A tryptophan on a strand, flanked by a valine and a leucine, marks the site studied here on a 4,5-dioxygenase from Bacterioplanes sanyensis. The binder is a nanobody, numbered sequentially along its chain. All structures and effects on binding come from computer prediction, not measurement.

Target: MIREDFHAHVYFDLEAIDTARQVNQQAIEQLACARISTLREREVGPHTKPMFEVVFATENREHVVQWLEQNRQGLSVLVHPVTDDDYLAHTDGAVWLGQPLALKLETLR

Starting binder: EVQLVESGGGLVQAGGSLRLSCVASGIGASLANMAWYRQPPGNERDWVATINTLLTTYADSVKGRFTVSRDNAKNTLYLQMNSLEPEDTATYYCWDVTREIWGQGTLVTVSS

This is the structural model for those sequences.
Amino acid sequence: MIREDFHAHVYFDLEAIDTARQVNQQAIEQLACARISTLREREVGPHTKPMFEVVFATENREHVVQWLEQNRQGLSVLVHPVTDDDYLAHTDGAVWLGQPLALKLETLR
Amino acid sequence: EVQLVESGGGLVQAGGSLRLSCVASGIGASLANMAWYRQPPGNERDWVATINTLLTTYADSVKGRFTVSRDNAKNTLYLQMNSLEPEDTATYYCWDVTREIWGQGTLVTVSS
């Protein structure tokens, strides 16, 4: 069982869905320490672009983040902790790999 | 509140170098999560680089030529630009990612 301590969201535009599929498949094959979702091809929750989700435990954070930086192929990634305060987790508690994207923060209040 | 002021822009020949500064001031100012953007004349703002507590990332068009650094003691973010090309001509902005605050911008013109 993989503890849900962190989420990473890998965002893509629909025009780049083939890149996202490739990154998603590589993550499934190479990140045994993480749970990898399927692609969500529309906006969900606070997310303003299609994305897939990477779930991992704290002890694996450095490895997962390094892997994502090396393999995201230019896609933006949000890494945030899973805590009782979702708003804080997605703002002060979060880091971006690549270009930061807008979030629908009002959905987290 | 927090203010960001860019400086160091100017006219430079292609192949040249320039170092931009972004000074953060005000209560709660922090350089922990920052980005550089640029807006070429008549175009939209383009992402250049992001720096946070884990790593620095760059747009493909500037990798190997631009370097971001910061001096937390001076609350100053830097953008070192080398091997400048005419397509690097733009107004450069720093951006506080967490607070969603833009600086006023500094113009860089690269002549051929």

Each variant is compared with the parent sequence, the best design so far. Substitutions are always in the binder.

Does L55N strengthen binding? In CDR2, L55 rests against target E69 and L97.

Result: No, predicted binding is far weaker, and no reliable pose emerges. A short, polar amide is probably a poor replacement for a hydrophobic side chain beside target L97.

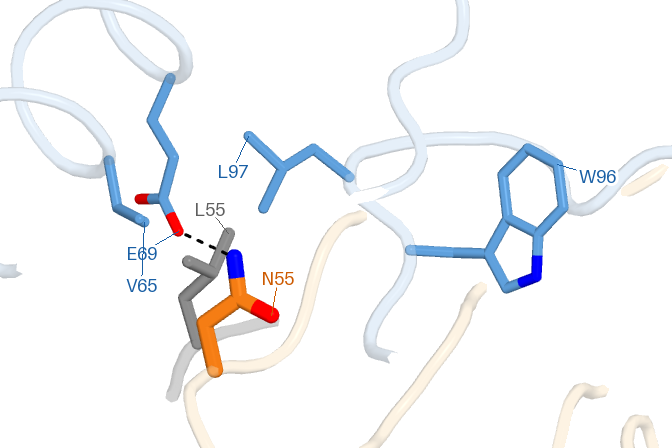
L55N near target V65, E69, W96 and L97, with the old side chain gray, the new one orange and target residues blue. In every panel, a dashed line is a polar contact in that particular model; some don't hold up in repeat predictions, and the text doesn't count them.

Predict the consequence of T53P for target engagement. T53, in CDR2, only grazes target V95.

Result: Probably no change. Proline makes the same faint contact, suggesting that this side chain contributes little. The parent keeps threonine.

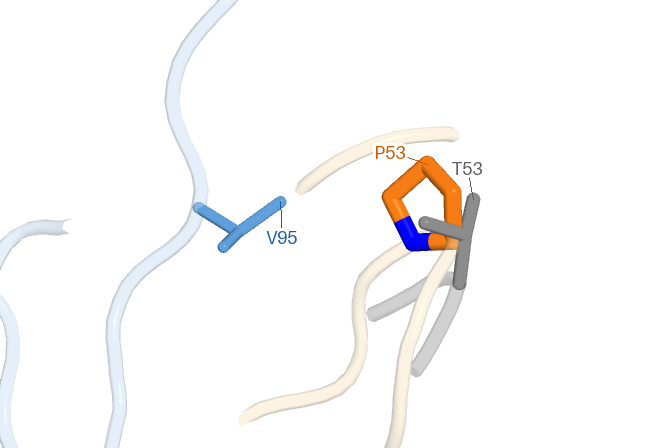
T53P beside target V95.

Does N52F help? In CDR2, N52 touches target V95 and hydrogen-bonds to the backbone of target W96.

Result: No, predicted binding falls sharply, and the binder cannot be placed with confidence. Phenylalanine cannot form a side-chain hydrogen bond, and its ring may be too bulky here.

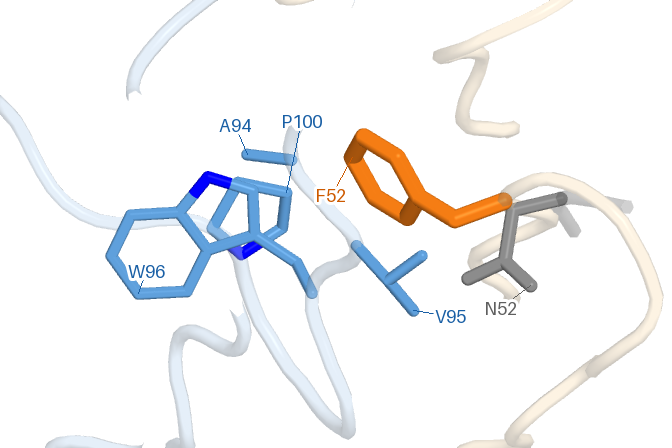
N52F with target A94, V95, W96 and P100.

Should we worry about L54R? This CDR2 leucine lies against target V95.

Result: Yes, binding is predicted to worsen. Arginine still touches V95 but also meets target R61, and binder L55 loses contact with target E69. Repulsion between the two positive charges is a likely cause.

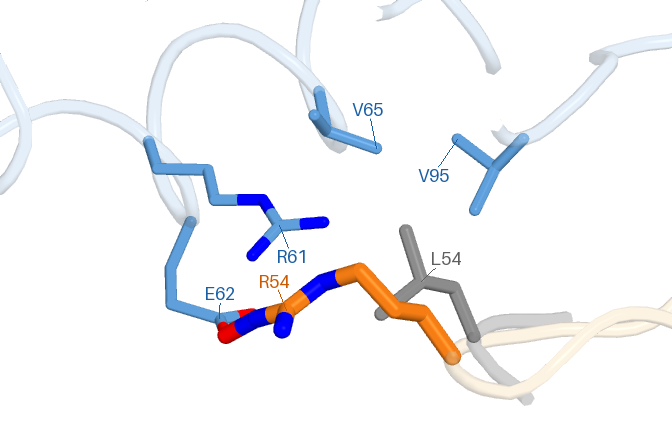
L54R among target R61, E62, V65 and V95.

Can N52Y be regarded as beneficial? It replaces the asparagine that contacts target V95 and bonds to the W96 backbone.

Result: No, it is predicted to be highly detrimental, leaving no dependable pose. Adding a hydroxyl does not rescue the ring, which suggests that size or bonding geometry matters.

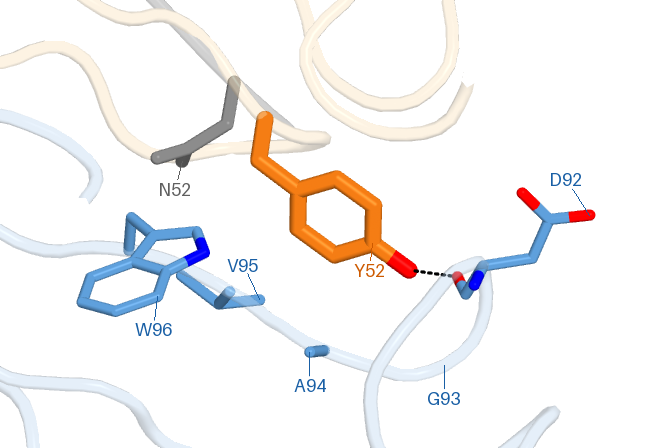
N52Y near target D92, A94, V95 and W96.

How does T98S compare with the parent? Binder T98, in CDR3, leans on target D92.

Result: It probably outperforms the parent. Serine touches target T91 and hydrogen-bonds to both its backbone and D92, while binder R99 gains a salt bridge to D92. Dropping the methyl group may let the hydroxyl settle against this loop. T98S is carried forward.

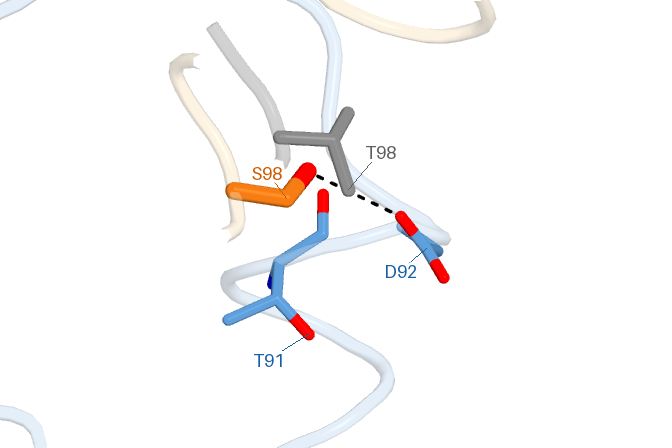
T98S beside target T91 and D92.

Say whether N33Q raises binding. In CDR1, N33 hydrogen-bonds to the backbone of target T91 and A94.

Result: It does, by prediction. Glutamine keeps the A94 bond, trades T91 for the backbone of target W96, and touches target V95. The extra methylene apparently brings the amide within reach of the strand. The parent becomes N33Q/T98S.

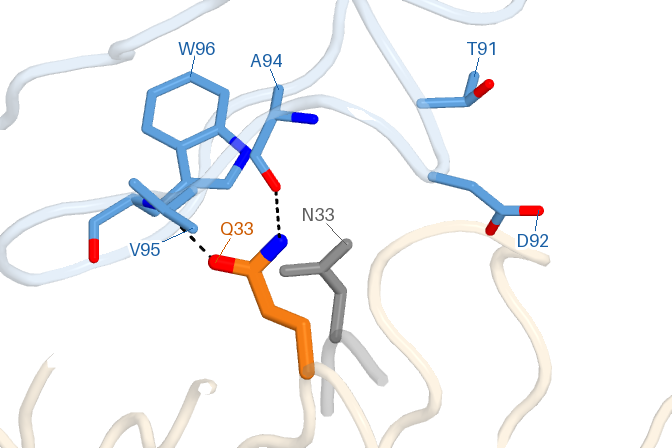
N33Q with target T91, D92, A94, V95 and W96.

What does T50Y do to engagement? In CDR2, T50 hydrogen-bonds to the backbone of target G98.

Result: Probably little. Tyrosine instead bonds to the target W96 backbone and lies against W96 and P100. Binder Y37 and W47 gain contacts with target P100, and binder Q33 with target T91. However, binder Q33 and N52 lose their W96 bonds, and Q33 leaves target V95. Gains and losses seem to cancel, and T50 stays.

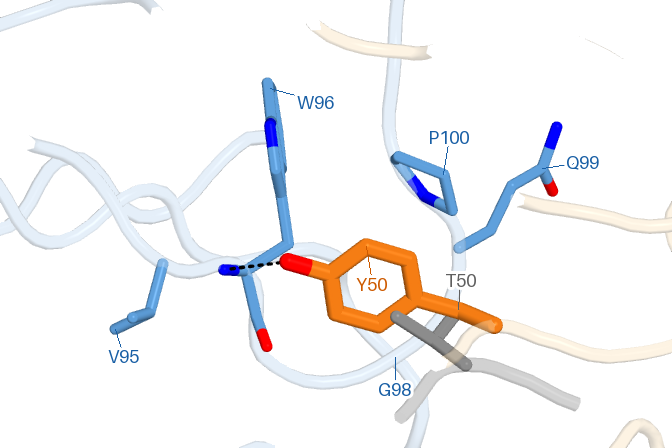
T50Y near target V95, W96, G98 and P100.

Does Q33D strengthen binding? Binder Q33 bonds to the backbone of target A94 and W96 and touches V95.

Result: No, predicted binding is much weaker. Aspartate merely brushes A94. It is shorter, charged and unable to donate hydrogen bonds to backbone carbonyls, which may explain why it fails where both amides make bonds.

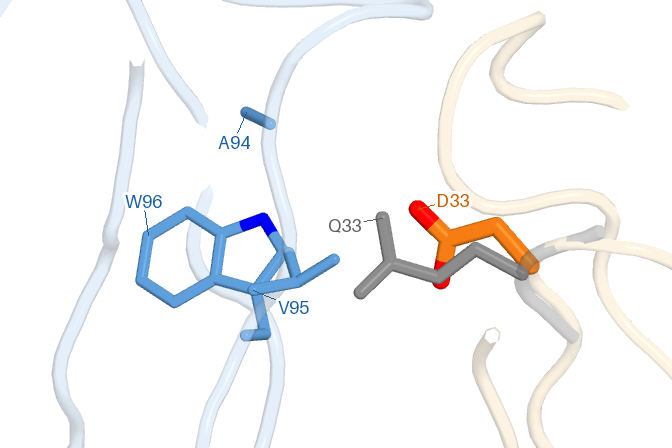
Q33D beside target A94, V95 and W96.

Should we worry about N52Y in the N33Q/T98S parent? Binder N52 still bonds to the target W96 backbone.

Result: Yes, binding is predicted to worsen greatly, again without a trustworthy pose. The two retained substitutions do not appear to make room for a ring here.

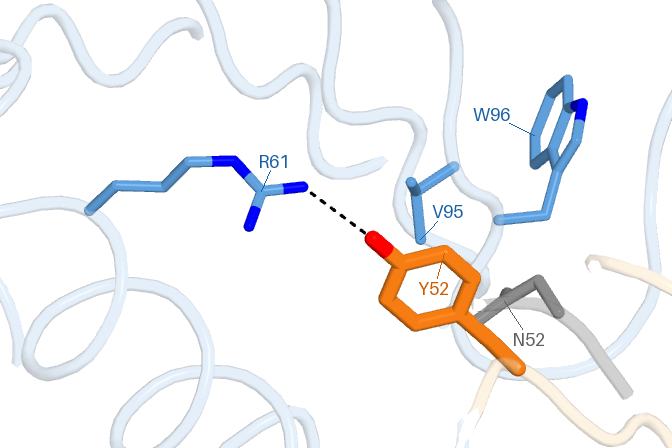
N52Y near target R61, V95 and W96.

Is L55M beneficial? The leucine it replaces contacts target E69 and L97.

Result: No, it is predicted to be inconsequential. Methionine keeps both contacts, although binder T57 no longer nestles against target G98. Taken with L55N, this suggests a need for a sizeable hydrophobic side chain. L55 stays.

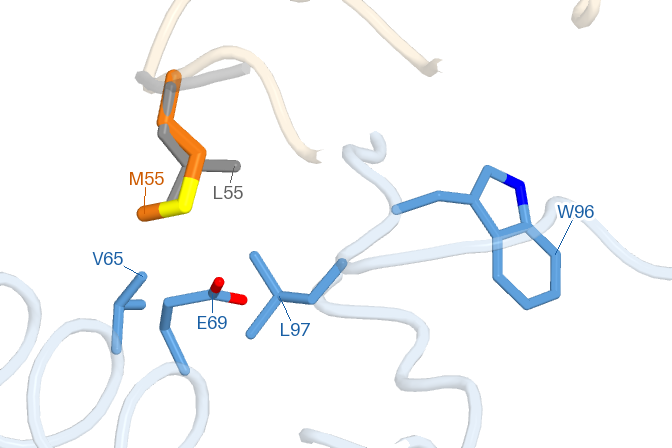
L55M among target V65, E69, W96 and L97.

Evaluate Q33T against the parent, whose glutamine touches target V95 and bonds to the A94 and W96 backbone.

Result: It probably underperforms by a wide margin. Threonine touches target W96 but makes neither bond, and a new contact between binder T57 and target L97 does not compensate. The short, branched side chain probably cannot bridge backbone groups as an amide can.

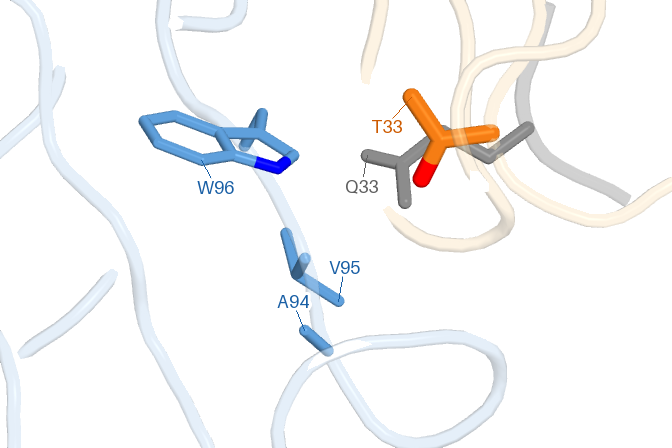
Q33T beside target A94, V95 and W96.

Say whether T57N raises binding. In CDR2, T57 sits against target G98 and bonds to its backbone.

Result: It does, in the prediction. Asparagine preserves both interactions and adds a hydrogen bond to target E69, plausibly linking the loop and helix. Elsewhere, binder A35 touches target P100, framework Y37 bonds to that proline's backbone, and binder E100 touches target A102. The parent becomes N33Q/T57N/T98S.

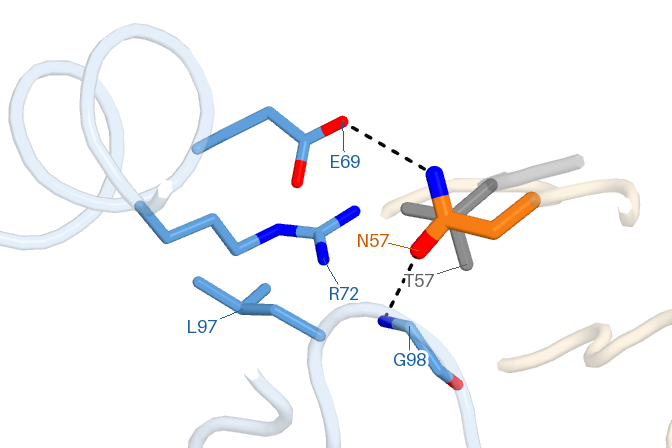
T57N with target E69, R72, L97 and G98.

Predict the consequence of the reversion S98T. Binder S98 touches target T91 and D92, bonding to the backbone of the first and to the second.

Result: Probably much weaker engagement. Threonine retains only contact with T91. Binder R99 loses its salt bridge, and binder Y37 and E100 lose their bonds to the backbone of target P100 and L103, respectively, though binder L54 now touches target R61. The added methyl may displace CDR3.

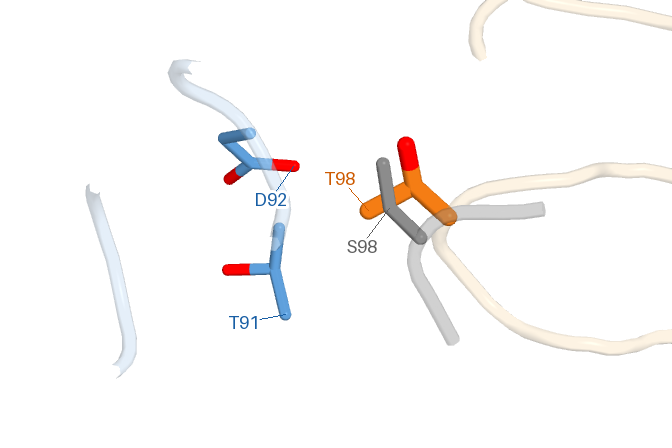
S98T beside target T91 and D92.

Does S98F strengthen binding? It replaces the serine hydrogen-bonded to target T91 and D92.

Result: No, predicted binding drops steeply. The ring touches both residues but bonds to neither. Binder Q33 loses its bond to target W96, and binder A35 and Y37 lose their hold on target P100. Bulk here seems to disturb the wider interface.

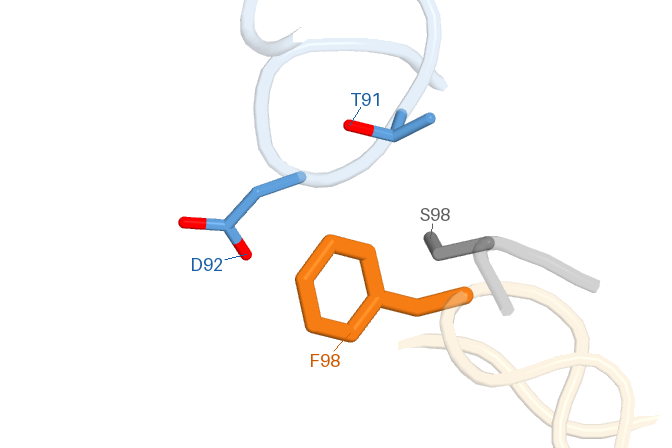
S98F beside target T91 and D92.

Should we worry about E100D? Binder E100, in CDR3, touches target A102 and L105 and bonds to the L103 backbone.

Result: Yes, binding is predicted to worsen. Aspartate makes no lasting target contact, and binder S98 loses its bond to target D92, although binder W47 gains contact with target P100. The charge is unchanged, so shorter reach is the likely problem.

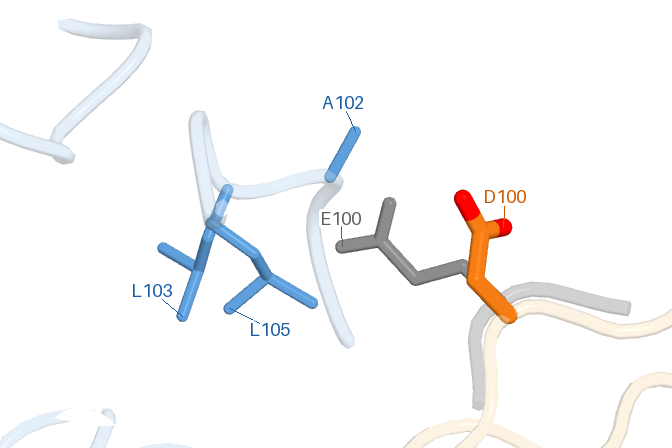
E100D near target A102, L103 and L105.

Can S98G be regarded as beneficial? The parent's serine both touches and bonds to target T91 and D92.

Result: No, it is predicted to be detrimental, though less so than threonine or phenylalanine. Glycine only skims target T91 and L105. Smallness alone seems insufficient without the hydroxyl.

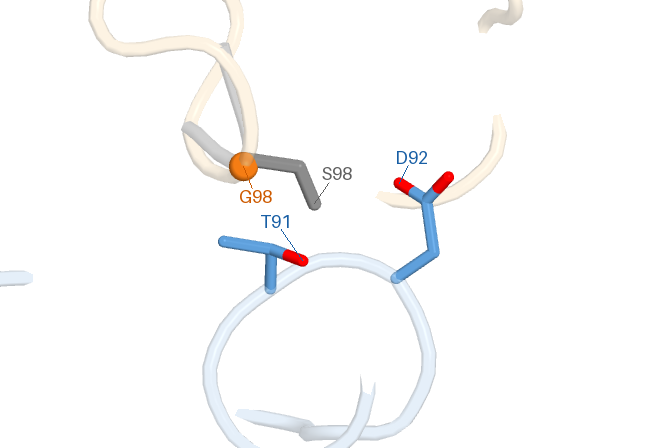
S98G beside target T91 and D92.

The best design overall is N33Q/T57N/T98S. It is predicted to bind far better than the starting binder, with a confidently modelled interface.

Final binder: EVQLVESGGGLVQAGGSLRLSCVASGIGASLAQMAWYRQPPGNERDWVATINTLLTNYADSVKGRFTVSRDNAKNTLYLQMNSLEPEDTATYYCWDVSREIWGQGTLVTVSS

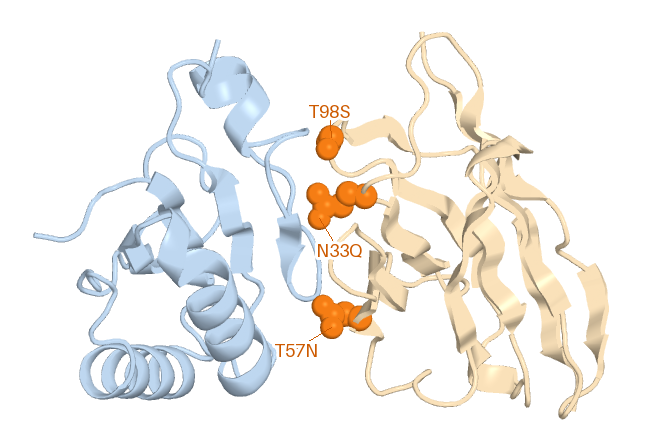
The final complex, with the target pale blue, the binder pale orange and side chains that differ from the start as orange spheres.

For this target, the predictions favor side chains sized to hydrogen-bond with its exposed backbone. Glutamine at binder position 33 reaches target A94 and W96, asparagine at 52 bonds to W96, and asparagine at 57 links target G98 and E69. In CDR3, they favor a small hydroxyl at 98 for target T91 and D92, accompanied by the salt bridge from binder R99, and the reach of glutamate at 100 for target A102, L103 and L105.

Hydrophobic contacts complete the modelled interface: leucine at binder 54 on target V95, leucine or methionine at 55 on target L97, and binder A35, W95 and V97 around target P100. Proline at binder 53 and tyrosine at 50 are tolerated without predicted gain. The predictions argue against aromatic rings at 52, aspartate or threonine at 33, a short polar residue at 55, positive charge at 54 near target R61, branching, bulk or glycine at 98, and shortening the side chain at 100.